# Reading a minibinder's interface with an anti-sigma factor antagonist

The binder covers a largely helical surface of an anti-sigma factor antagonist from Streptosporangiaceae, where leucines and alanines lie among arginines and a histidine. Models supply all the structures and binding outcomes here, and none has been measured.

Target sequence: MDEADWSEINTFSADTGLHGDVVVVRIAGELDMLSAPSLRSSLAEAVTIKALPRIVVDAADMTFCDSTGLAVLLRARHLALAAGGSLALSGVKGRFARLLAIAGLENRFQVYSSIDEAIDALMR

Starting binder, 65 residues: PSPQEKALAIGRKRLSEAEKLGFEKETLNAIRAYIIAIEENPEEKEELVELIEKAYNKAKEEMQQ

Predicted starting complex, target first:
């Protein structure tokens, strides 16, 4: 690994936006033990924005997800469902799609190829 | 022990066995995620234990072929 490669060490970010009644959380970078607390807090807050939470987590720019990251997403799904709402994933691809498949979760999350499709599905 | 403590014990036992048997890292990650989820969402503990058992048994069966 060259010096230039260390300067591109992935930093995690989560950006929350509102699209109508749907809350969209766009994540980027590596979702792991170091970044999980930040996302956990953002998603807990996202679930409270509307009385009936409809959450999209967009993973298109997520480059890594381990067990702590997956547990954060499962917790967010639990919170949304407990409040009578829903949570969908968009941009699921590559290693994350494989993780969901191995975990047996590809049918437990509502998964869409794009944010727009996820938003449309949750607004039905 | 409580129902949640029993569920965690099952999950942790399966994880330990999976590690000793050399399961693939993605399977270990899935089982670890389910254990964390039992701790955080005790209302789902029975479903999560079932998911652990399914992932463990599938991986073990594949390794014995």
């Amino acid at each position: 690994m060259d010096e230039a490669d260390w300067s591109e060490i992935n930093t995690f970010s989560a950006d929350t936006g509102l699209h109508g009644d749907v809350v969209v959380v766009r994540i980027a970078g590596e979702l792991d033990m170091l970044s999980a607390p930040s996302l956990r807090s953002s998603l807990a807050e996202a679930v409270t924005i509307k009385a009936l939470p409809r959450i999209v987590v967009d993973a298109a720019d997520m480059t890594f997800c381990d067990s702590t990251g997956l547990a954060v997403l499962l917790r967010a799904r639990h919170l949304a469902l407990a409040a009578g709402g829903s949570l969908a994933l968009s941009g699921v691809k590559g290693r994350f799609a494989r993780l969901l498949a191995i975990a047996g979760l590809e049918n437990r999350f509502q998964v869409y190829s794009s944010i727009d499709e996820a938003i449309d599905a949750l607004m039905r | 022990p409580s129902p949640q403590e029993k569920a965690l014990a099952i999950g942790r036992k399966r994880l330990s066995e999976a590690e000793k048997l050399g399961f693939e890292k993605e399977t270990l990650n899935a089982i670890r995620a389910y254990i964390i989820a039992i701790e955080e969402n005790p209302e789902e503990k029975e479903e999560l234990v079932e998911l652990i058992e399914k992932a463990y048994n599938k991986a073990k069966e594949e390794m014995q072929q």

Each trial edits the parent, meaning the best binder so far, and is compared with it.

## 1. A55→V

Binder A55, in helix 3, has no steady target contact. What does A55→V do to predicted binding?

Improvement, and a large one. Valine reaches target A103, probably filling space that alanine leaves empty, and binder E26 gains a salt bridge to target R95. The edit is carried forward.

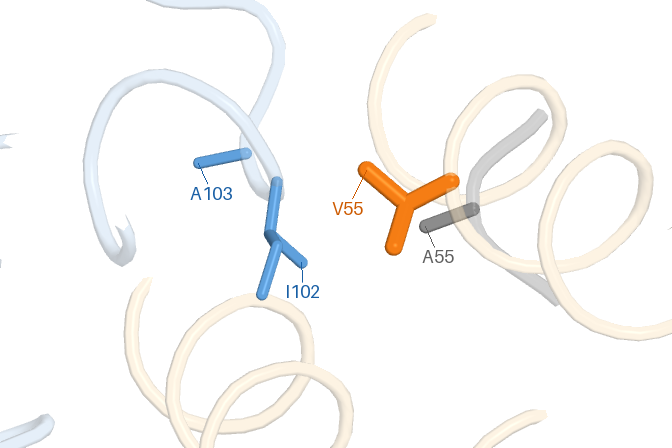
A55→V beside target I102 and A103, with the old side chain gray, the new one orange and target residues blue. Only one of the repeated predictions is pictured each time, with dashes for its possible hydrogen bonds; the discussion ignores those that don't recur across predictions.

## 2. R32→L

Binder R32, in helix 2, rests against target S67. Is predicted binding preserved with R32→L?

No, it falls sharply, and the model cannot place the binder with confidence. A greasy side chain may be a poor substitute for a charged one beside this polar residue.

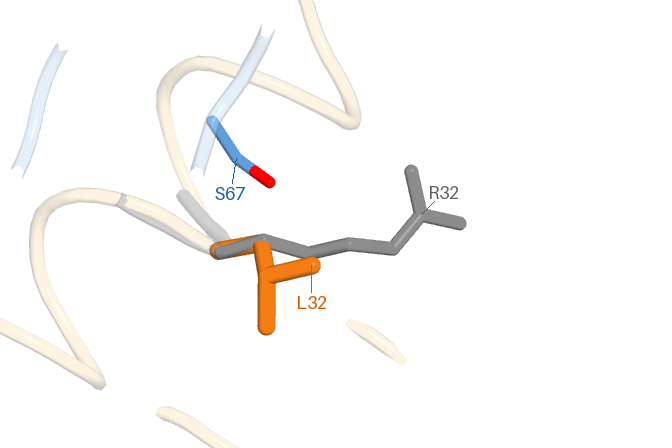
R32→L near target S67.

## 3. A37→I

Binder A37, in helix 2, grazes target L74. Is A37→I expected to help or harm binding?

It harms it badly, leaving no reliable docked structure. Although isoleucine suits a leucine neighbour chemically, there is probably too little room for it.

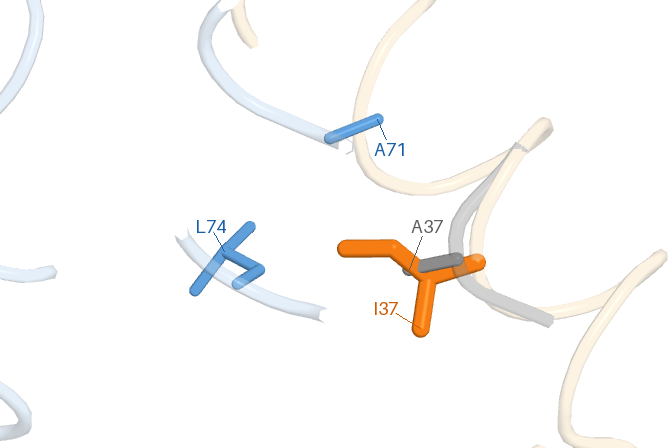
A37→I near target A71 and L74.

## 4. R32→I

Binder R32 still lies against target S67. What verdict describes the modelled effect of R32→I on binding?

Decline, a steep one, with no trustworthy binding arrangement. Isoleucine, like leucine, lacks arginine's charge and flexible reach, which may be what this position needs.

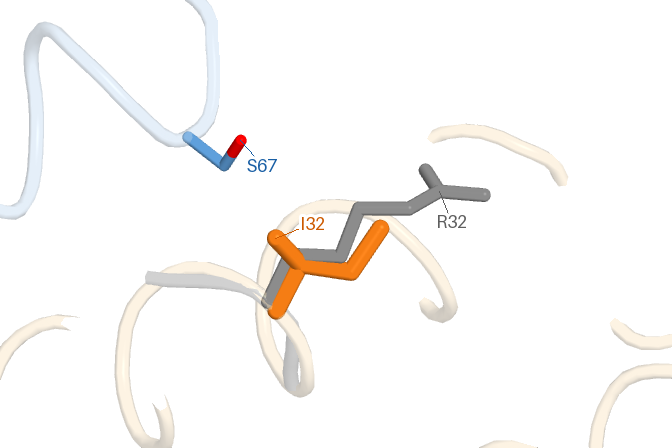
R32→I near target S67.

## 5. E40→I

Binder E40, at the end of helix 2, forms a salt bridge with target R40 and a backbone hydrogen bond to target R75. Does predicted binding survive E40→I?

It is greatly reduced. Isoleucine leans on R75 but makes neither bond. Binder N41 also loses its hydrogen bond to R75, and binder E43 its contact with target H78. The acid seems to anchor this polar patch.

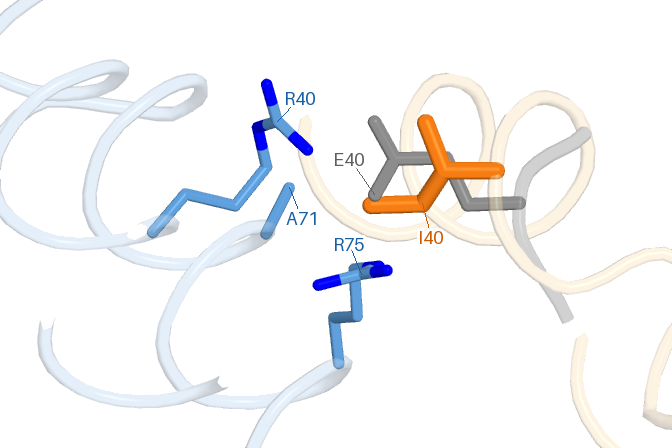
E40→I among target R40, A71 and R75.

## 6. E43→D

Binder E43, in the loop after helix 2, lies against target H78. Does E43→D help or harm computed binding?

Neither, really. The shorter aspartate only brushes H78, suggesting that close packing here matters little. The parent stays.

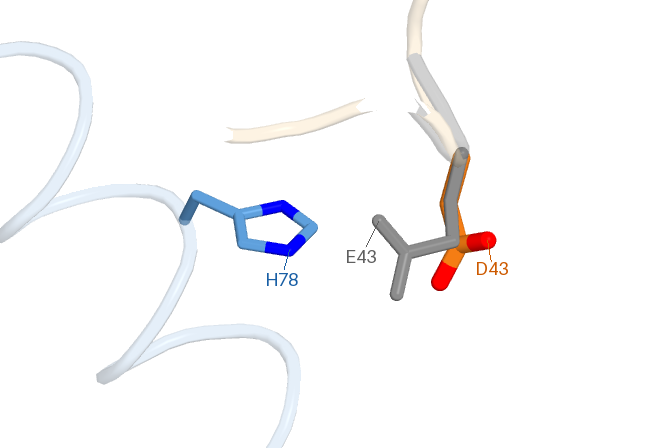
E43→D beside target H78.

## 7. N41→E

In the same loop, binder N41 hydrogen-bonds to target R75 and touches both it and target H78. How does predicted binding respond to N41→E?

Decline, by a wide margin. Glutamate keeps only the H78 contact. An acid near arginine sounds attractive, but asparagine's shorter, neutral amide apparently fits better.

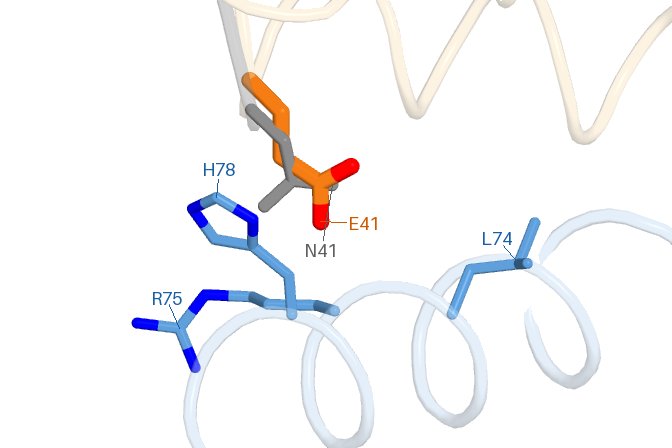
N41→E near target L74, R75 and H78.

## 8. A33→H

Binder A33, in helix 2, sits against target S67 and L70. Is modelled binding preserved with A33→H?

No, it is much weaker, and the binder's placement becomes uncertain. The ring likely crowds a spot where the helix lies close to the target.

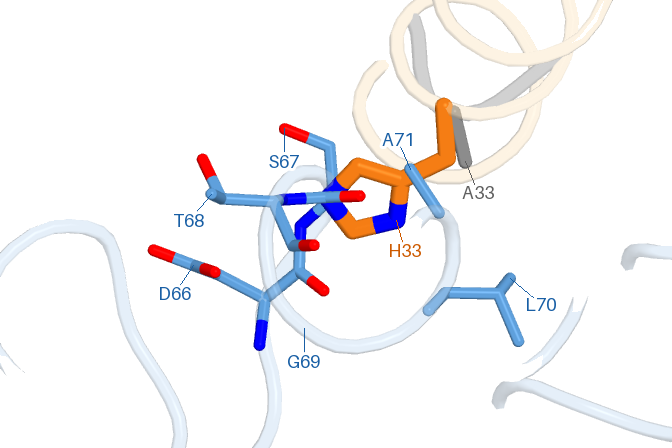
A33→H overlaid on the parent's pose, beside target residues D66 to A71.

## 9. Y34→H

Binder Y34, in helix 2, contacts target L74, A103 and L105 and hydrogen-bonds to the A103 backbone. Is Y34→H predicted to help or harm binding?

It helps. Histidine gives up L74 but keeps the hydrogen bond and the L105 contact. Binder A30, A37 and L51 now pack against target I102, L74 and G104 respectively, and binder K25 no longer sits near the like charge of target R95. The smaller ring may let the helices settle closer. This variant becomes the parent.

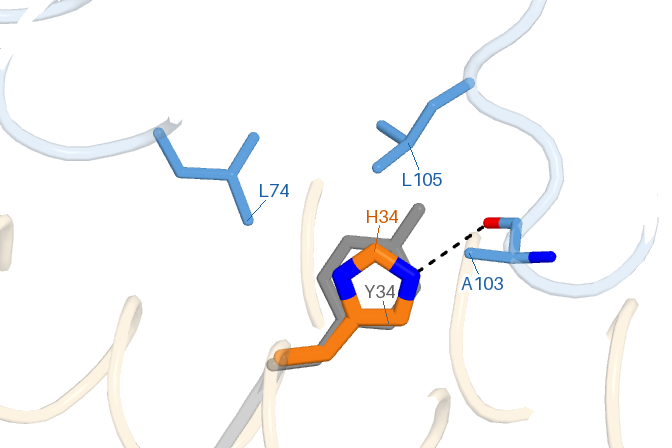
Y34→H among target L74, A103 and L105.

## 10. L51→Q

Binder L51, in helix 3, rests on target G104 and R108. What is the forecast for binding with L51→Q?

Decline. Glutamine only skims target A103, G104 and R108. Leucine's nonpolar bulk probably covers this loop better than a polar amide can.

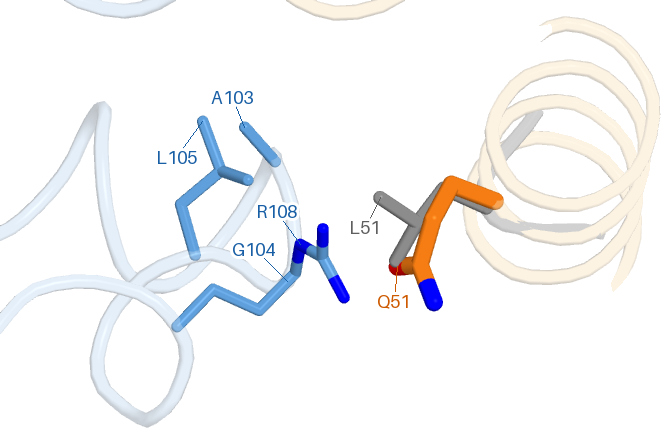
L51→Q near target A103, G104, L105 and R108.

## 11. I36→V

Binder I36, in helix 2, meets target A71. Does predicted binding hold with I36→V?

No, it drops a long way. Valine still touches A71, so the contacts do not explain the loss. Isoleucine's extra carbon may make for a snugger fit.

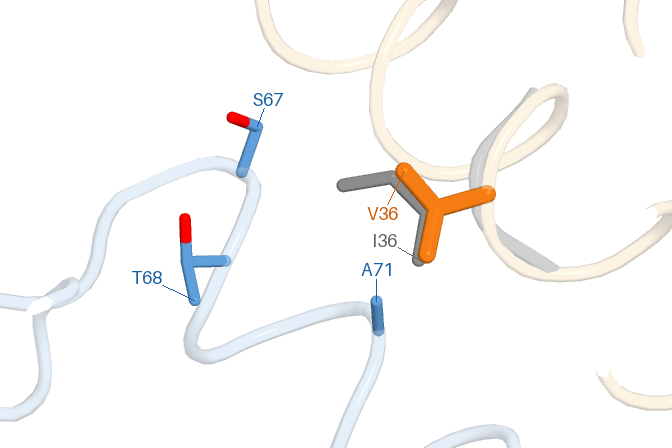
I36→V near target S67, T68 and A71.

## 12. N29→S

Binder N29, early in helix 2, touches target S67. Does the model say N29→S helps or harms binding?

Neither. Serine keeps that contact, so the amide appears dispensable. The parent is unchanged.

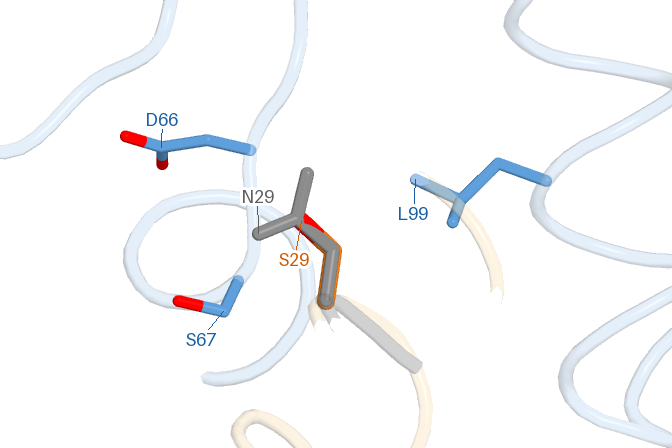
N29→S near target D66, S67 and L99.

## 13. N29→F

Binder N29 again starts against target S67. What change in binding is expected from N29→F?

None, essentially, and the parent stays. Phenylalanine reaches target F64 and D66 as well as S67. However, binder A30 loses target I102, and binder K25 again approaches target R95. These changes may cancel out, and the position seems to have room for small or large residues.

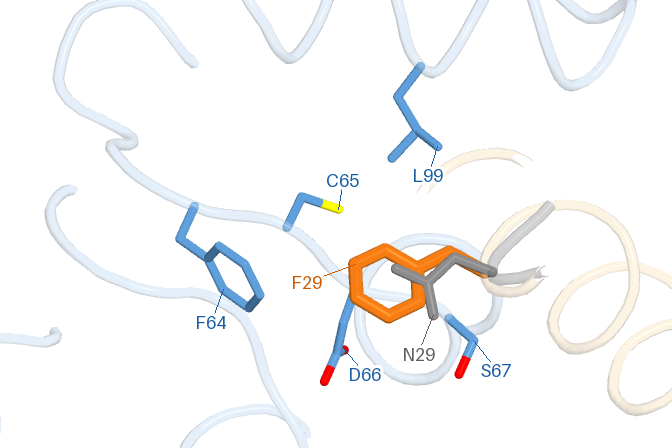
N29→F near target F64, D66, S67 and L99.

## 14. A30→Y

Binder A30, in helix 2, nestles against target I102 and A103. Is computed binding preserved with A30→Y?

No, it is far weaker, and no dependable complex emerges. Tyrosine probably cannot fit where a methyl group already meets the target.

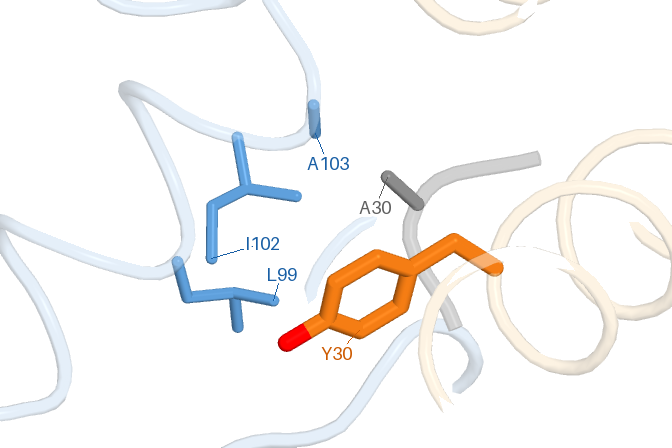
A30→Y near target L99, I102 and A103.

## 15. V55→P

Binder V55 packs against target A103. Does V55→P help or harm predicted binding?

It does great harm. Proline loses A103 and merely grazes target I102. Binder R32 gains contact with target S67, while binder E43 loses target H78. Besides removing valine's packing, proline may distort helix 3, since it cannot donate a backbone hydrogen bond.

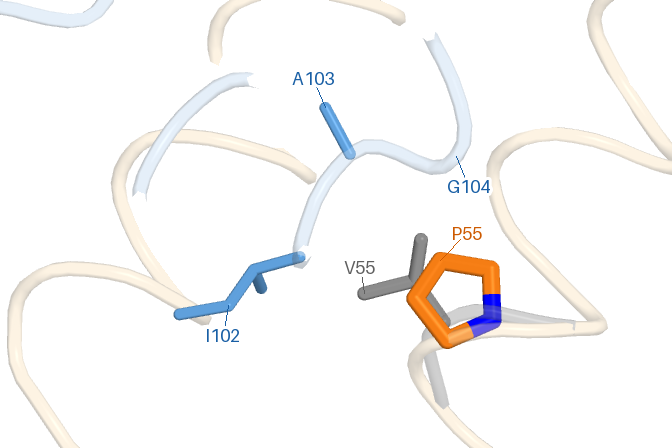
V55→P near target I102, A103 and G104.

## 16. A30→W

Binder A30 remains in contact with target I102 and A103. Which word sums up the modelled binding effect of A30→W?

Decline, a severe one, with the docking left in doubt. Together with the tyrosine result, this suggests a space too tight for aromatic rings.

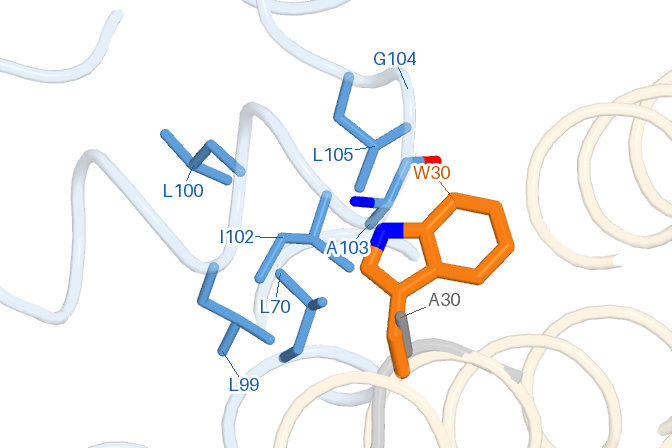
A30→W overlaid on the parent's pose, near target L70, L99, I102 and A103.

## 17. E26→D

Binder E26, at the start of helix 2, forms a salt bridge with target R95. Is predicted binding maintained with E26→D?

Yes, essentially. Aspartate pairs with both target R95 and R98, but the additional bridge brings no clear gain, perhaps because water weakens exposed charge pairs. The parent keeps glutamate.

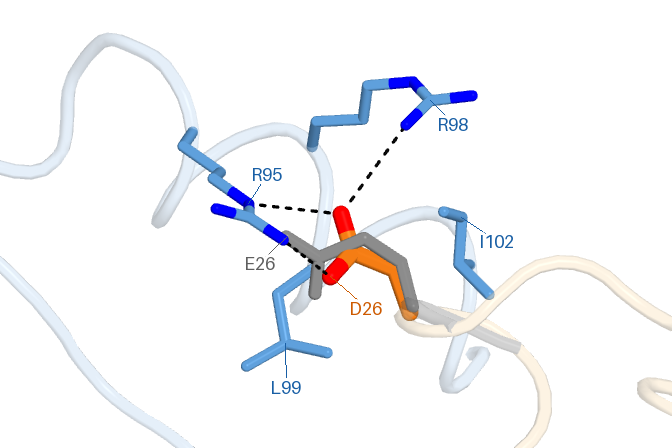
E26→D near target R95 and R98.

## 18. R32→K

In this parent, binder R32 only brushes target S67. Is R32→K expected to help or harm binding?

Neither, really, so it is not adopted. Lysine packs against S67. Set beside leucine and isoleucine, this suggests that a long, positive side chain suits the position, though such a modest contact does not explain why.

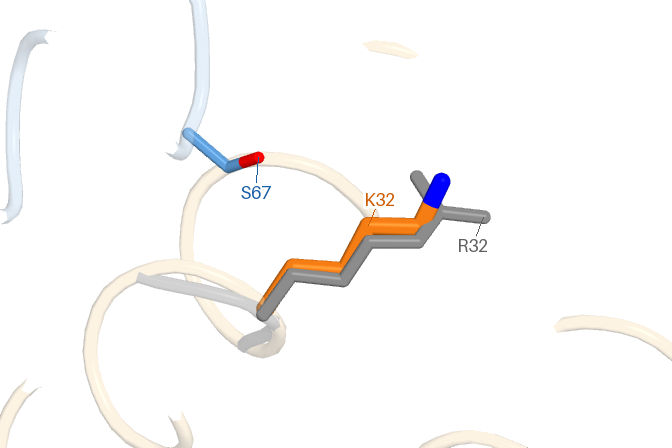
R32→K near target S67.

## The resulting design

The best design overall is A55→V + Y34→H. Its predicted binding is far better than that of the starting binder, and its interface is modelled with confidence.

Final sequence: PSPQEKALAIGRKRLSEAEKLGFEKETLNAIRAHIIAIEENPEEKEELVELIEKVYNKAKEEMQQ

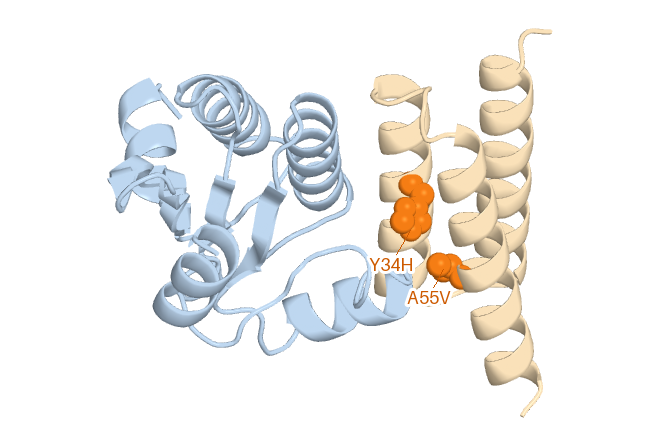
The final complex, with the target pale blue, the binder pale orange and the side chains changed by A55→V + Y34→H as orange spheres.

## What does this target want from a binder?

The predictions favor a close fit along helix 2. Alanines at binder positions 30, 33 and 37 lie against target I102 and A103, S67 and L70, and L74 respectively, and every enlargement tried there is costly. Binder position 36 prefers isoleucine to valine against target A71. At binder position 34, histidine does better than tyrosine while keeping the hydrogen bond to the target A103 backbone.

On helix 3, they favor nonpolar packing, with binder V55 on target A103 and binder L51 on target G104 and R108. Around the polar rim, they favor binder E40 paired with target R40, binder N41 against target R75 and H78, and arginine or lysine at binder position 32. Binder E44 and E47 also contact target H78 and R108 respectively, but neither is tested.

Binder position 29 tolerates varied sizes, and positions 26 and 43 accept either acid. The predictions argue against bulk at the close-set alanines, branched nonpolar residues at binder 32 or 40, glutamate at 41, glutamine at 51 and proline at 55.